# Side-chain substitutions in a nanobody against an AMP-binding enzyme C-terminal domain

The site examined here is built largely from loops, where prolines and exposed backbone lie beside hydrophobic strand residues and a few charges. A binder must cover the nonpolar surface while satisfying the polar groups it removes from water. The target is an AMP-binding enzyme C-terminal domain-containing protein from unclassified Candidatus Hydrogenedentes, and the binder is a 125-residue nanobody. All structures and outcomes are computed, and none has been tested experimentally.

Target sequence: MFKTGGENVFPCEIETVLEAHPAVLYSAVIAAPDNIYDEVAHAHVMVVPGAKVTVEELEAWCREHLASFRVPRILRIHPSLPLLASGKVDKLRLREMTEET

Starting nanobody: QVQLVESGGGSVQAGGSLRLSCAASGNTSNIQVMGWFRQGPGKEREGVASIHIGSGETYYTDSVKGRFTISQDNAKNTIYLQMNSLKPEDTAMYFCAGKARLRGPSGSLITKVYWGRGTQVTVSS

Backbone model:
Amino acid sequence: MFKTGGENVFPCEIETVLEAHPAVLYSAVIAAPDNIYDEVAHAHVMVVPGAKVTVEELEAWCREHLASFRVPRILRIHPSLPLLASGKVDKLRLREMTEET
Amino acid sequence: QVQLVESGGGSVQAGGSLRLSCAASGNTSNIQVMGWFRQGPGKEREGVASIHIGSGETYYTDSVKGRFTISQDNAKNTIYLQMNSLKPEDTAMYFCAGKARLRGPSGSLITKVYWGRGTQVTVSS
């Protein structure tokens, strides 16, 4: 859980909406710092084989199914995501891969 | 829980054909999408083809389109990958994956992805 402009945001709620999309295989939502809202959602997605879905299409999907404060600020499609032995996305490794400091 | 078992891999000369199978067992009724990934020597894993179990809709990556065909036999909980006009570039470990929608411990819907152990395909020139 993190807060976006004073509202509680649960990454799993966003991930559940993304993964309901037929083209999405895995997703991971990470909180990222924001000067105005404290933290905002960054979404990272791996698609099913052969899917042609765009970032814009997935963002529209999120706007259709989520309250506005929960919609990811940034959404990226990756060829693969790092996984834990359990089969869940390794968010610690994903955060390291996406940070450059 | 679901188990996925691939079979049908092997060695073939370029231009040949192979048919892969992926049999699903366990609580398979919630699987919505199944598909194939592959990983060649020194390469990243890439998607190959997928099928939506309910609608029968199929998708292919551009490199296999027109040569590979994914299909399903829902009575056997099995998907197939017919690979024709095989090229040395198709050499890889082929993995089956299945995407299921399940009810989690709190009663909310979650997604679970299952993977097979893989079957080797080798295409000699």

Numbering runs sequentially along each chain rather than following an antibody scheme. All substitutions are in the binder, and each variant is compared with the current lead, initially the starting nanobody.

## 1. Leucine 109 to isoleucine and threonine 111 to tryptophan

In CDR3, Leu109 grazes target Thr16, and Thr111 rests against target Glu19. By the model's reckoning, the variant is a far weaker binder than the current lead. No reliable pose emerges. The bulky indole may crowd the target helix, but neither substitution is tested alone.

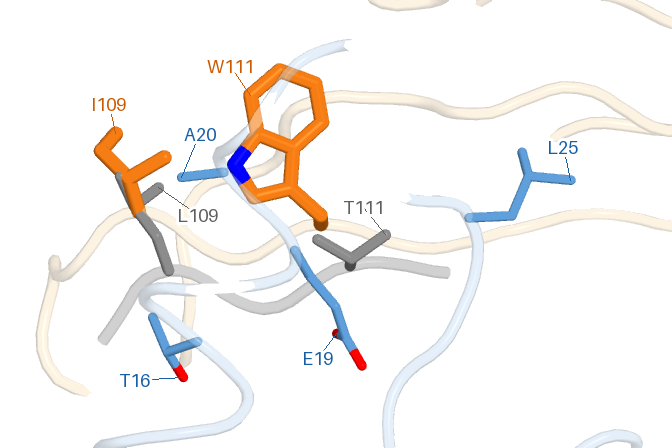
Tryptophan 111 and isoleucine 109 near target Thr16, Glu19, Ala20 and Leu25, with old side chains gray, new ones orange and target residues blue. Throughout, dashed lines are the polar contacts of just the one model drawn; only those that persist from model to model count as bonds in the text.

## 2. Serine 50 to aspartate and histidine 52 to serine

In CDR2, Ser50 lies against target Pro49 and hydrogen-bonds to its backbone, while His52 brushes target Pro22. The pair is a large predicted loss for binding. The model cannot place the binder with confidence, possibly because a carboxylate sits poorly against proline.

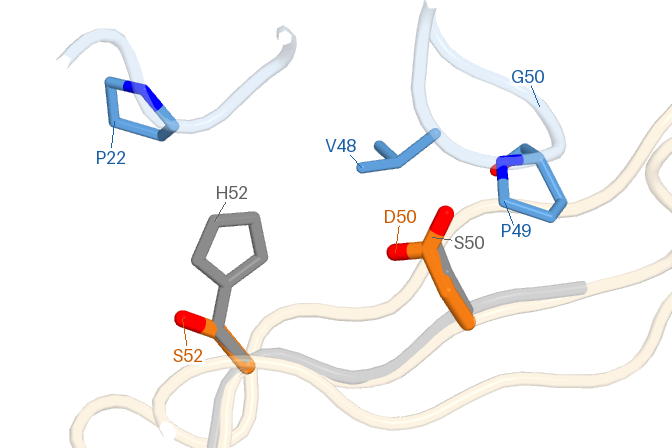
Aspartate 50 and serine 52 laid onto the earlier pose, near target Pro22, Val48, Pro49 and Gly50.

## 3. Valine 113 to tyrosine

Val113 in CDR3 packs against target Leu25 and Tyr26. Given tyrosine here, predicted binding drops sharply. No dependable pose remains, suggesting that the space beside this target strand cannot accommodate an aromatic ring.

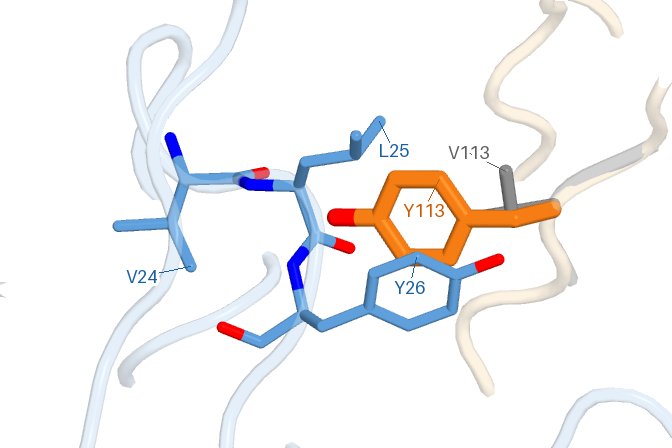
Tyrosine 113 laid onto the earlier pose, near target Val24, Leu25 and Tyr26.

## 4. Histidine 52 to tyrosine and leucine 109 to phenylalanine

His52 and Leu109 make only glancing contact with target Pro22 and Thr16, respectively. With both substitutions, the binder is predicted to rank above the current lead, and it replaces that design. Tyr52 hydrogen-bonds to the backbone of target Pro22 and packs against Pro22 and Val48, whereas Phe109 makes no steady contact. The longer reach of the phenol is a plausible explanation, although its contribution is not isolated.

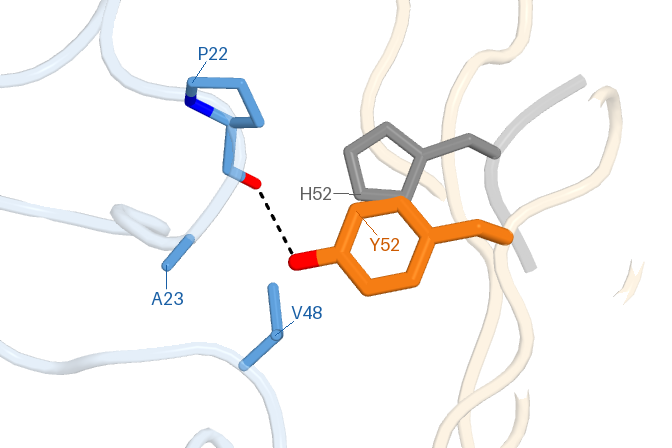
Tyrosine replacing histidine 52, near target Pro22, Ala23 and Val48.

## 5. Serine 50 to threonine

Ser50 now touches target Val48 and Pro49, keeping its hydrogen bond to the Pro49 backbone. In the model, the threonine variant looks about even with the current lead and is not retained. Thr50 makes the same contacts, presumably because it preserves the hydroxyl, while the binder's Tyr52 loses touch with target Val48.

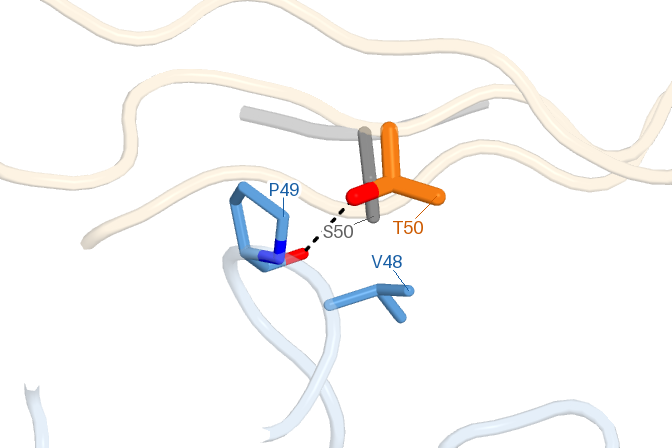
Threonine replacing serine 50, near target Val48 and Pro49.

## 6. Serine 50 to aspartate and tyrosine 59 to leucine

Ser50 meets target Val48 and Pro49, and Tyr59, also in CDR2, covers target Gly50. The model rates this variant a much weaker binder than the current lead. Its placement is uncertain. Aspartate again appears in a design without a credible pose, though either substitution could contribute.

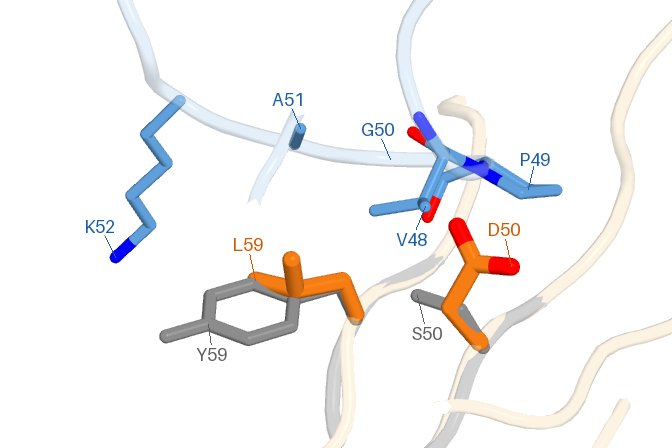
Aspartate 50 and leucine 59 laid onto the earlier pose, near target residues Val48 to Lys52.

## 7. Tyrosine 59 to leucine

Tyr59, which lies on target Gly50, is now replaced alone. The substitution is a predicted gain for binding and is carried forward. Leu59 contacts target Gly50 and Ala51, suggesting that a compact aliphatic group fits this loop better. Elsewhere in the binder, Thr111 regains contact with target Glu19, and Tyr52 loses target Val48. The comparison also implicates Asp50 in the preceding loss.

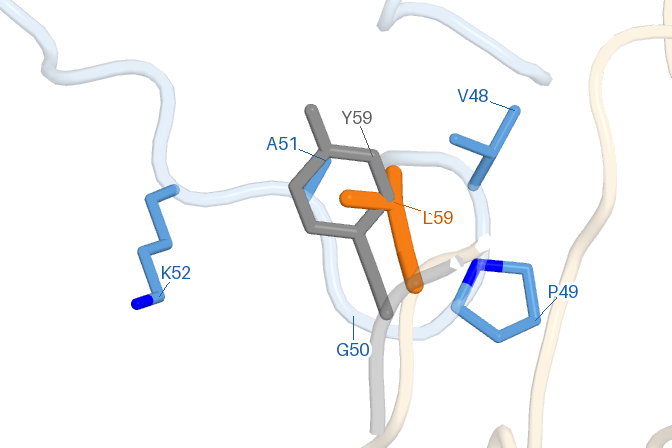
Leucine replacing tyrosine 59, near target residues Val48 to Lys52.

## 8. Serine 50 to tryptophan and tyrosine 52 to valine

Ser50 and Tyr52 pack against target Pro49 and Pro22, respectively, each hydrogen-bonding to the backbone. With these substitutions, computed binding falls steeply. No trustworthy pose is found. Removing both hydroxyls and adding bulk at position 50 could each be responsible.

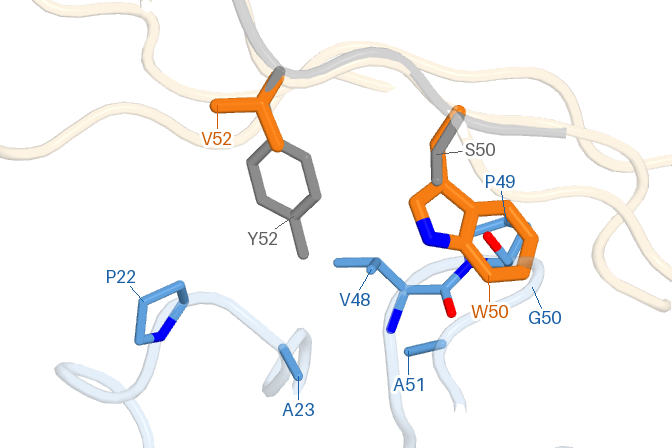
Tryptophan 50 and valine 52 laid onto the earlier pose, near target Pro22, Ala23 and Val48 to Ala51.

## 9. Serine 50 to tyrosine and valine 113 to isoleucine

Ser50 engages target Pro49, and Val113 meets target Leu25 and Tyr26. The resulting binder is expected to rank far below the current lead. The complex is poorly defined. Tyrosine retains a hydroxyl but probably holds it too far out, while isoleucine's separate effect is unknown.

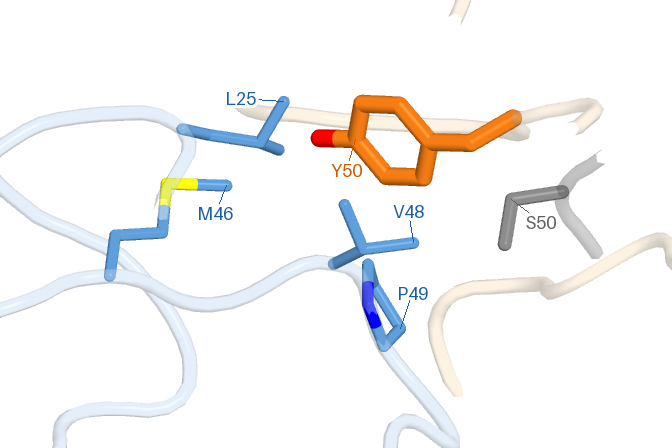
Tyrosine replacing serine 50, near target Leu25, Met46, Val48 and Pro49.

## 10. Tyrosine 52 to histidine and threonine 111 to leucine

Tyr52 packs on and hydrogen-bonds to target Pro22, and Thr111 touches target Glu19. In the model, this variant looks like a large step backward. His52 has no steady contact, Leu111 still meets Glu19, and the binder's Trp115 gains target Leu83. Losing the Pro22 interaction may matter, as may placing a nonpolar group beside glutamate.

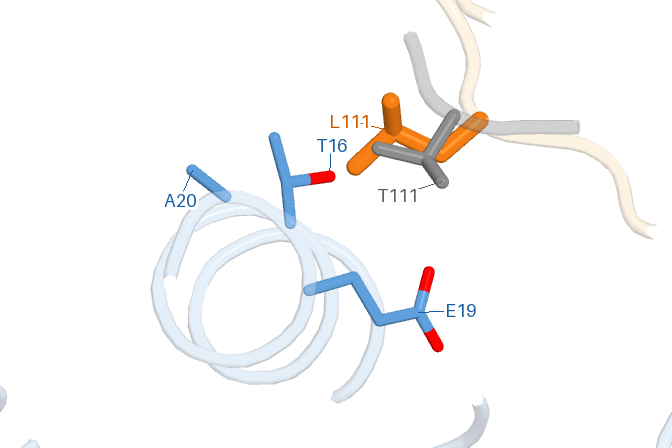
Leucine replacing threonine 111, near target Thr16, Glu19 and Ala20.

## 11. Leucine 59 to tryptophan and arginine 101 to tryptophan

Leu59 covers target Gly50 and Ala51, whereas Arg101 in CDR3 has no steady partner. By the model's estimate, the variant binds far more weakly than the current lead. Trp59 contacts target Pro49 and Gly50, and Trp101 reaches target Ala20. Despite further new contacts, the binder loses its Tyr52 hydrogen bond, Ser50 packing on target Pro49, and Phe37 packing on target Leu25. The large rings may unseat the existing interface.

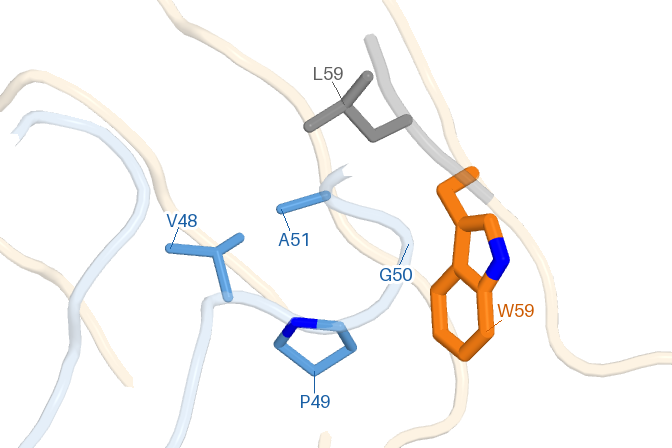
Tryptophan replacing leucine 59, near target Val48, Pro49, Gly50 and Ala51.

## 12. Tyrosine 52 to tryptophan and lysine 99 to asparagine

Tyr52 engages target Pro22, while Lys99 in CDR3 hydrogen-bonds to the backbone of target Glu19, His21 and Val24. The combination is a major computed loss for binding. The pose shifts, with Trp52 against target Val48 and Asn99 packing on and hydrogen-bonding to target Leu25. The binder's Arg101 picks up target Glu19, but its Trp115 loses a hydrogen bond to target Tyr26. A short, neutral amide probably cannot replace lysine's ammonium among backbone carbonyls, although Trp52 may share responsibility.

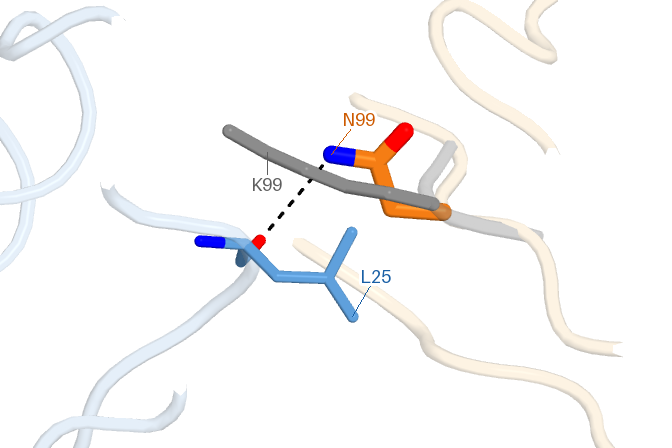
Asparagine replacing lysine 99 near target Leu25, with the old binder laid onto the new pose.

## 13. Tyrosine 52 to tryptophan and threonine 111 to valine

Tyr52 hydrogen-bonds to target Pro22, and Thr111 lies against target Glu19. Given these substitutions, predicted binding drops markedly. Trp52 and Val111 pack against the same partners, but the Pro22 hydrogen bond disappears. Both substitutions remove a hydroxyl, suggesting that packing alone is insufficient at one or both positions.

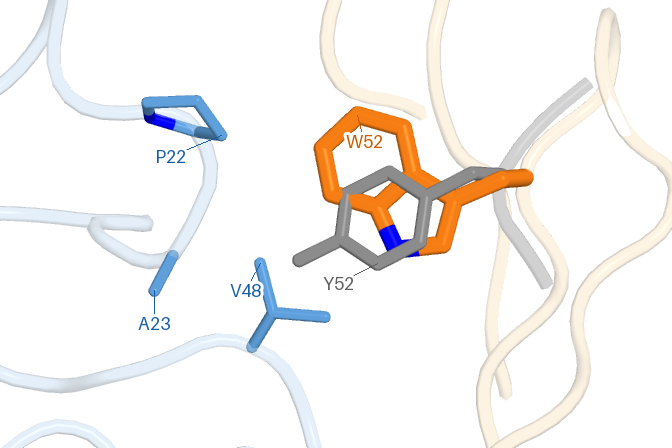
Tryptophan replacing tyrosine 52, near target Pro22, Ala23 and Val48.

## 14. Serine 50 to arginine and valine 113 to isoleucine

Ser50 sits against target Pro49, and Val113 against target Leu25 and Tyr26. With this pair, the binder likely ranks well below the current lead in the prediction. No convincing pose results. Arginine may be too long for this contact, but isoleucine cannot be ruled out.

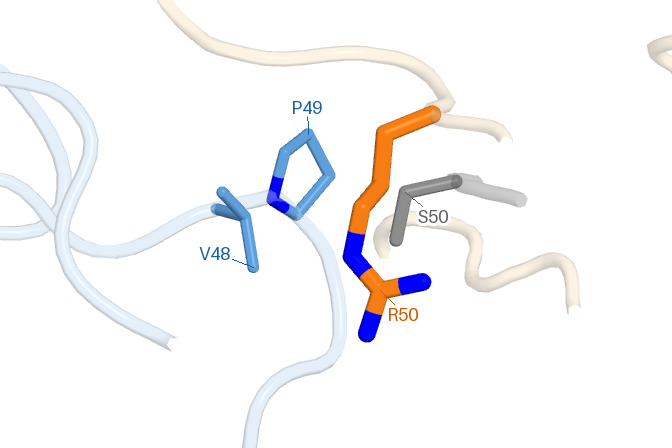
Arginine replacing serine 50, near target Val48 and Pro49.

## 15. Serine 50 to glutamate and threonine 111 to glutamine

Ser50 and Thr111 contact target Pro49 and Glu19, respectively. As modelled, the variant looks like a severe setback. The binder has no settled position. Glutamate plausibly incurs the same cost of burying charge as aspartate, while glutamine's role is unresolved.

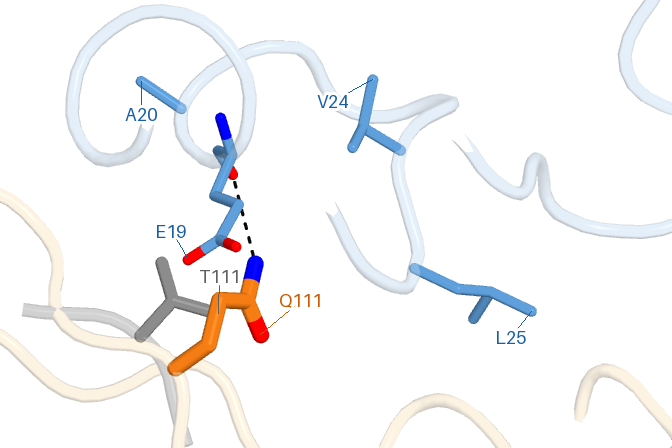
Glutamine replacing threonine 111, near target Glu19, Ala20, Val24 and Leu25.

## 16. Serine 50 to arginine and tyrosine 52 to valine

Ser50 and Tyr52 hydrogen-bond to the backbone at target Pro49 and Pro22. The model judges the variant a far weaker binder than the current lead. The pose is again unreliable, consistent with crowding at position 50, loss of the Tyr52 interaction, or both.

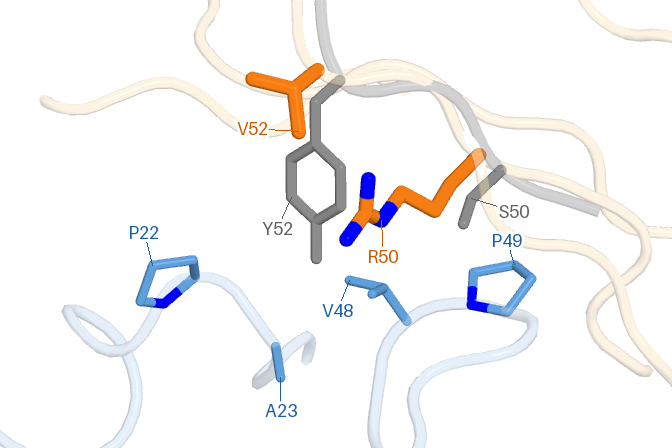
Arginine 50 and valine 52 near target Pro22, Ala23, Val48 and Pro49.

## 17. Glutamine 32 to leucine and serine 50 to threonine

Gln32 in CDR1 has no stable target contact, and Ser50 engages target Pro49. Together, the substitutions are a predicted gain for binding, and both are retained. Thr50 keeps the hydrogen bond and packs against target Val48 and Pro49, while Leu32 makes no steady contact. The binder's Thr61 gains target Pro49, and its Thr111 loses target Glu19. Because threonine alone was neutral in an earlier lead, the gain may depend on Leu32 or Leu59, and the contacts do not settle this.

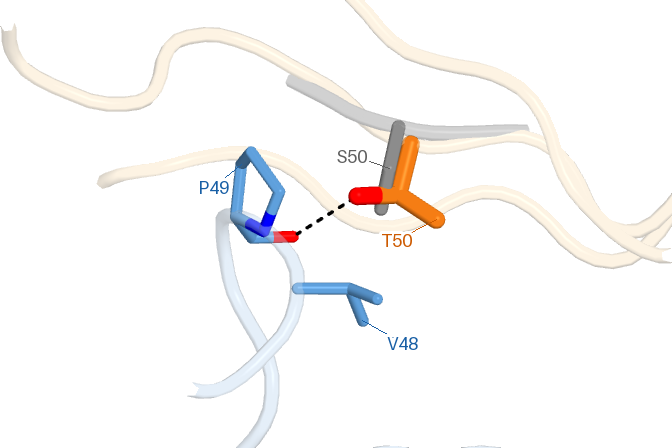
Threonine replacing serine 50, near target Val48 and Pro49.

## 18. Threonine 50 to asparagine

Thr50 packs against target Val48 and Pro49 and hydrogen-bonds to the Pro49 backbone. Given asparagine, predicted binding drops, and the current lead stands. Asn50 keeps the packing but loses the hydrogen bond, and the binder's Thr61 loses contact with Pro49. The amide apparently cannot reproduce the geometry of a short hydroxyl side chain.

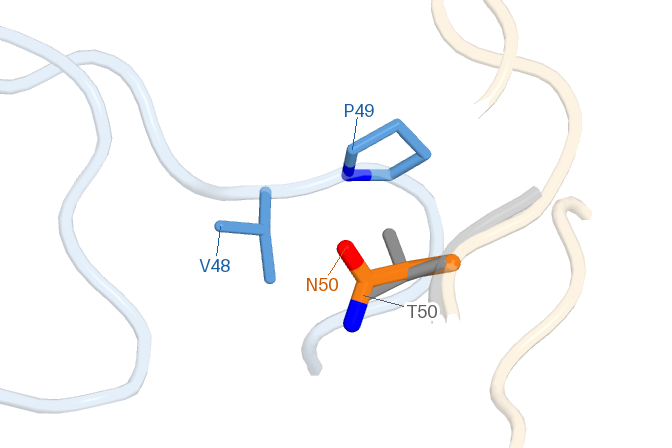
Asparagine replacing threonine 50, near target Val48 and Pro49.

## The resulting design and what the target favors

The best design is variant 17, which carries Leu32, Thr50, Tyr52, Leu59 and Phe109. It is predicted to bind far better than the starting nanobody, with a confidently modelled interface.

Final sequence: QVQLVESGGGSVQAGGSLRLSCAASGNTSNILVMGWFRQGPGKEREGVATIYIGSGETLYTDSVKGRFTISQDNAKNTIYLQMNSLKPEDTAMYFCAGKARLRGPSGSFITKVYWGRGTQVTVSS

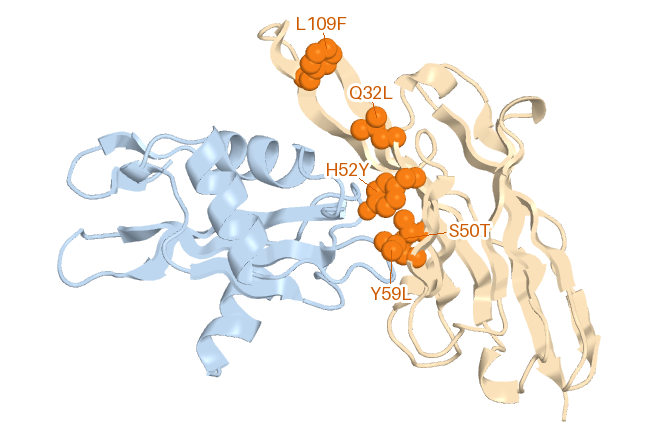
The whole final complex, with the target pale blue, the binder pale orange and side chains that differ from the start as orange spheres.

The predictions favor polar groups that reach the target's exposed backbone. These are threonine or serine at binder position 50 for target Pro49, tyrosine at 52 for target Pro22, and lysine at 99 for target Glu19, His21 and Val24. Compact hydrophobic residues suit the neighboring surfaces, with leucine at 59 over target Gly50 and Ala51, and valine at 113 against target Leu25 and Tyr26.

The binder's framework completes the modelled interface, although its residues are never varied. Phe37 covers target Leu25, Met46 and Pro49, and Thr61 also meets Pro49. Asp62 forms a salt bridge with target Lys52, while Glu44 and Trp115 hydrogen-bond to target Ser80 and Tyr26, respectively.

The predictions most directly disfavor aspartate or asparagine at binder position 50 and tyrosine at 113. Paired substitutions also argue, less conclusively, against large or other charged residues at 50, tryptophan at 59 or 101, and replacing Tyr52, Lys99 or Thr111.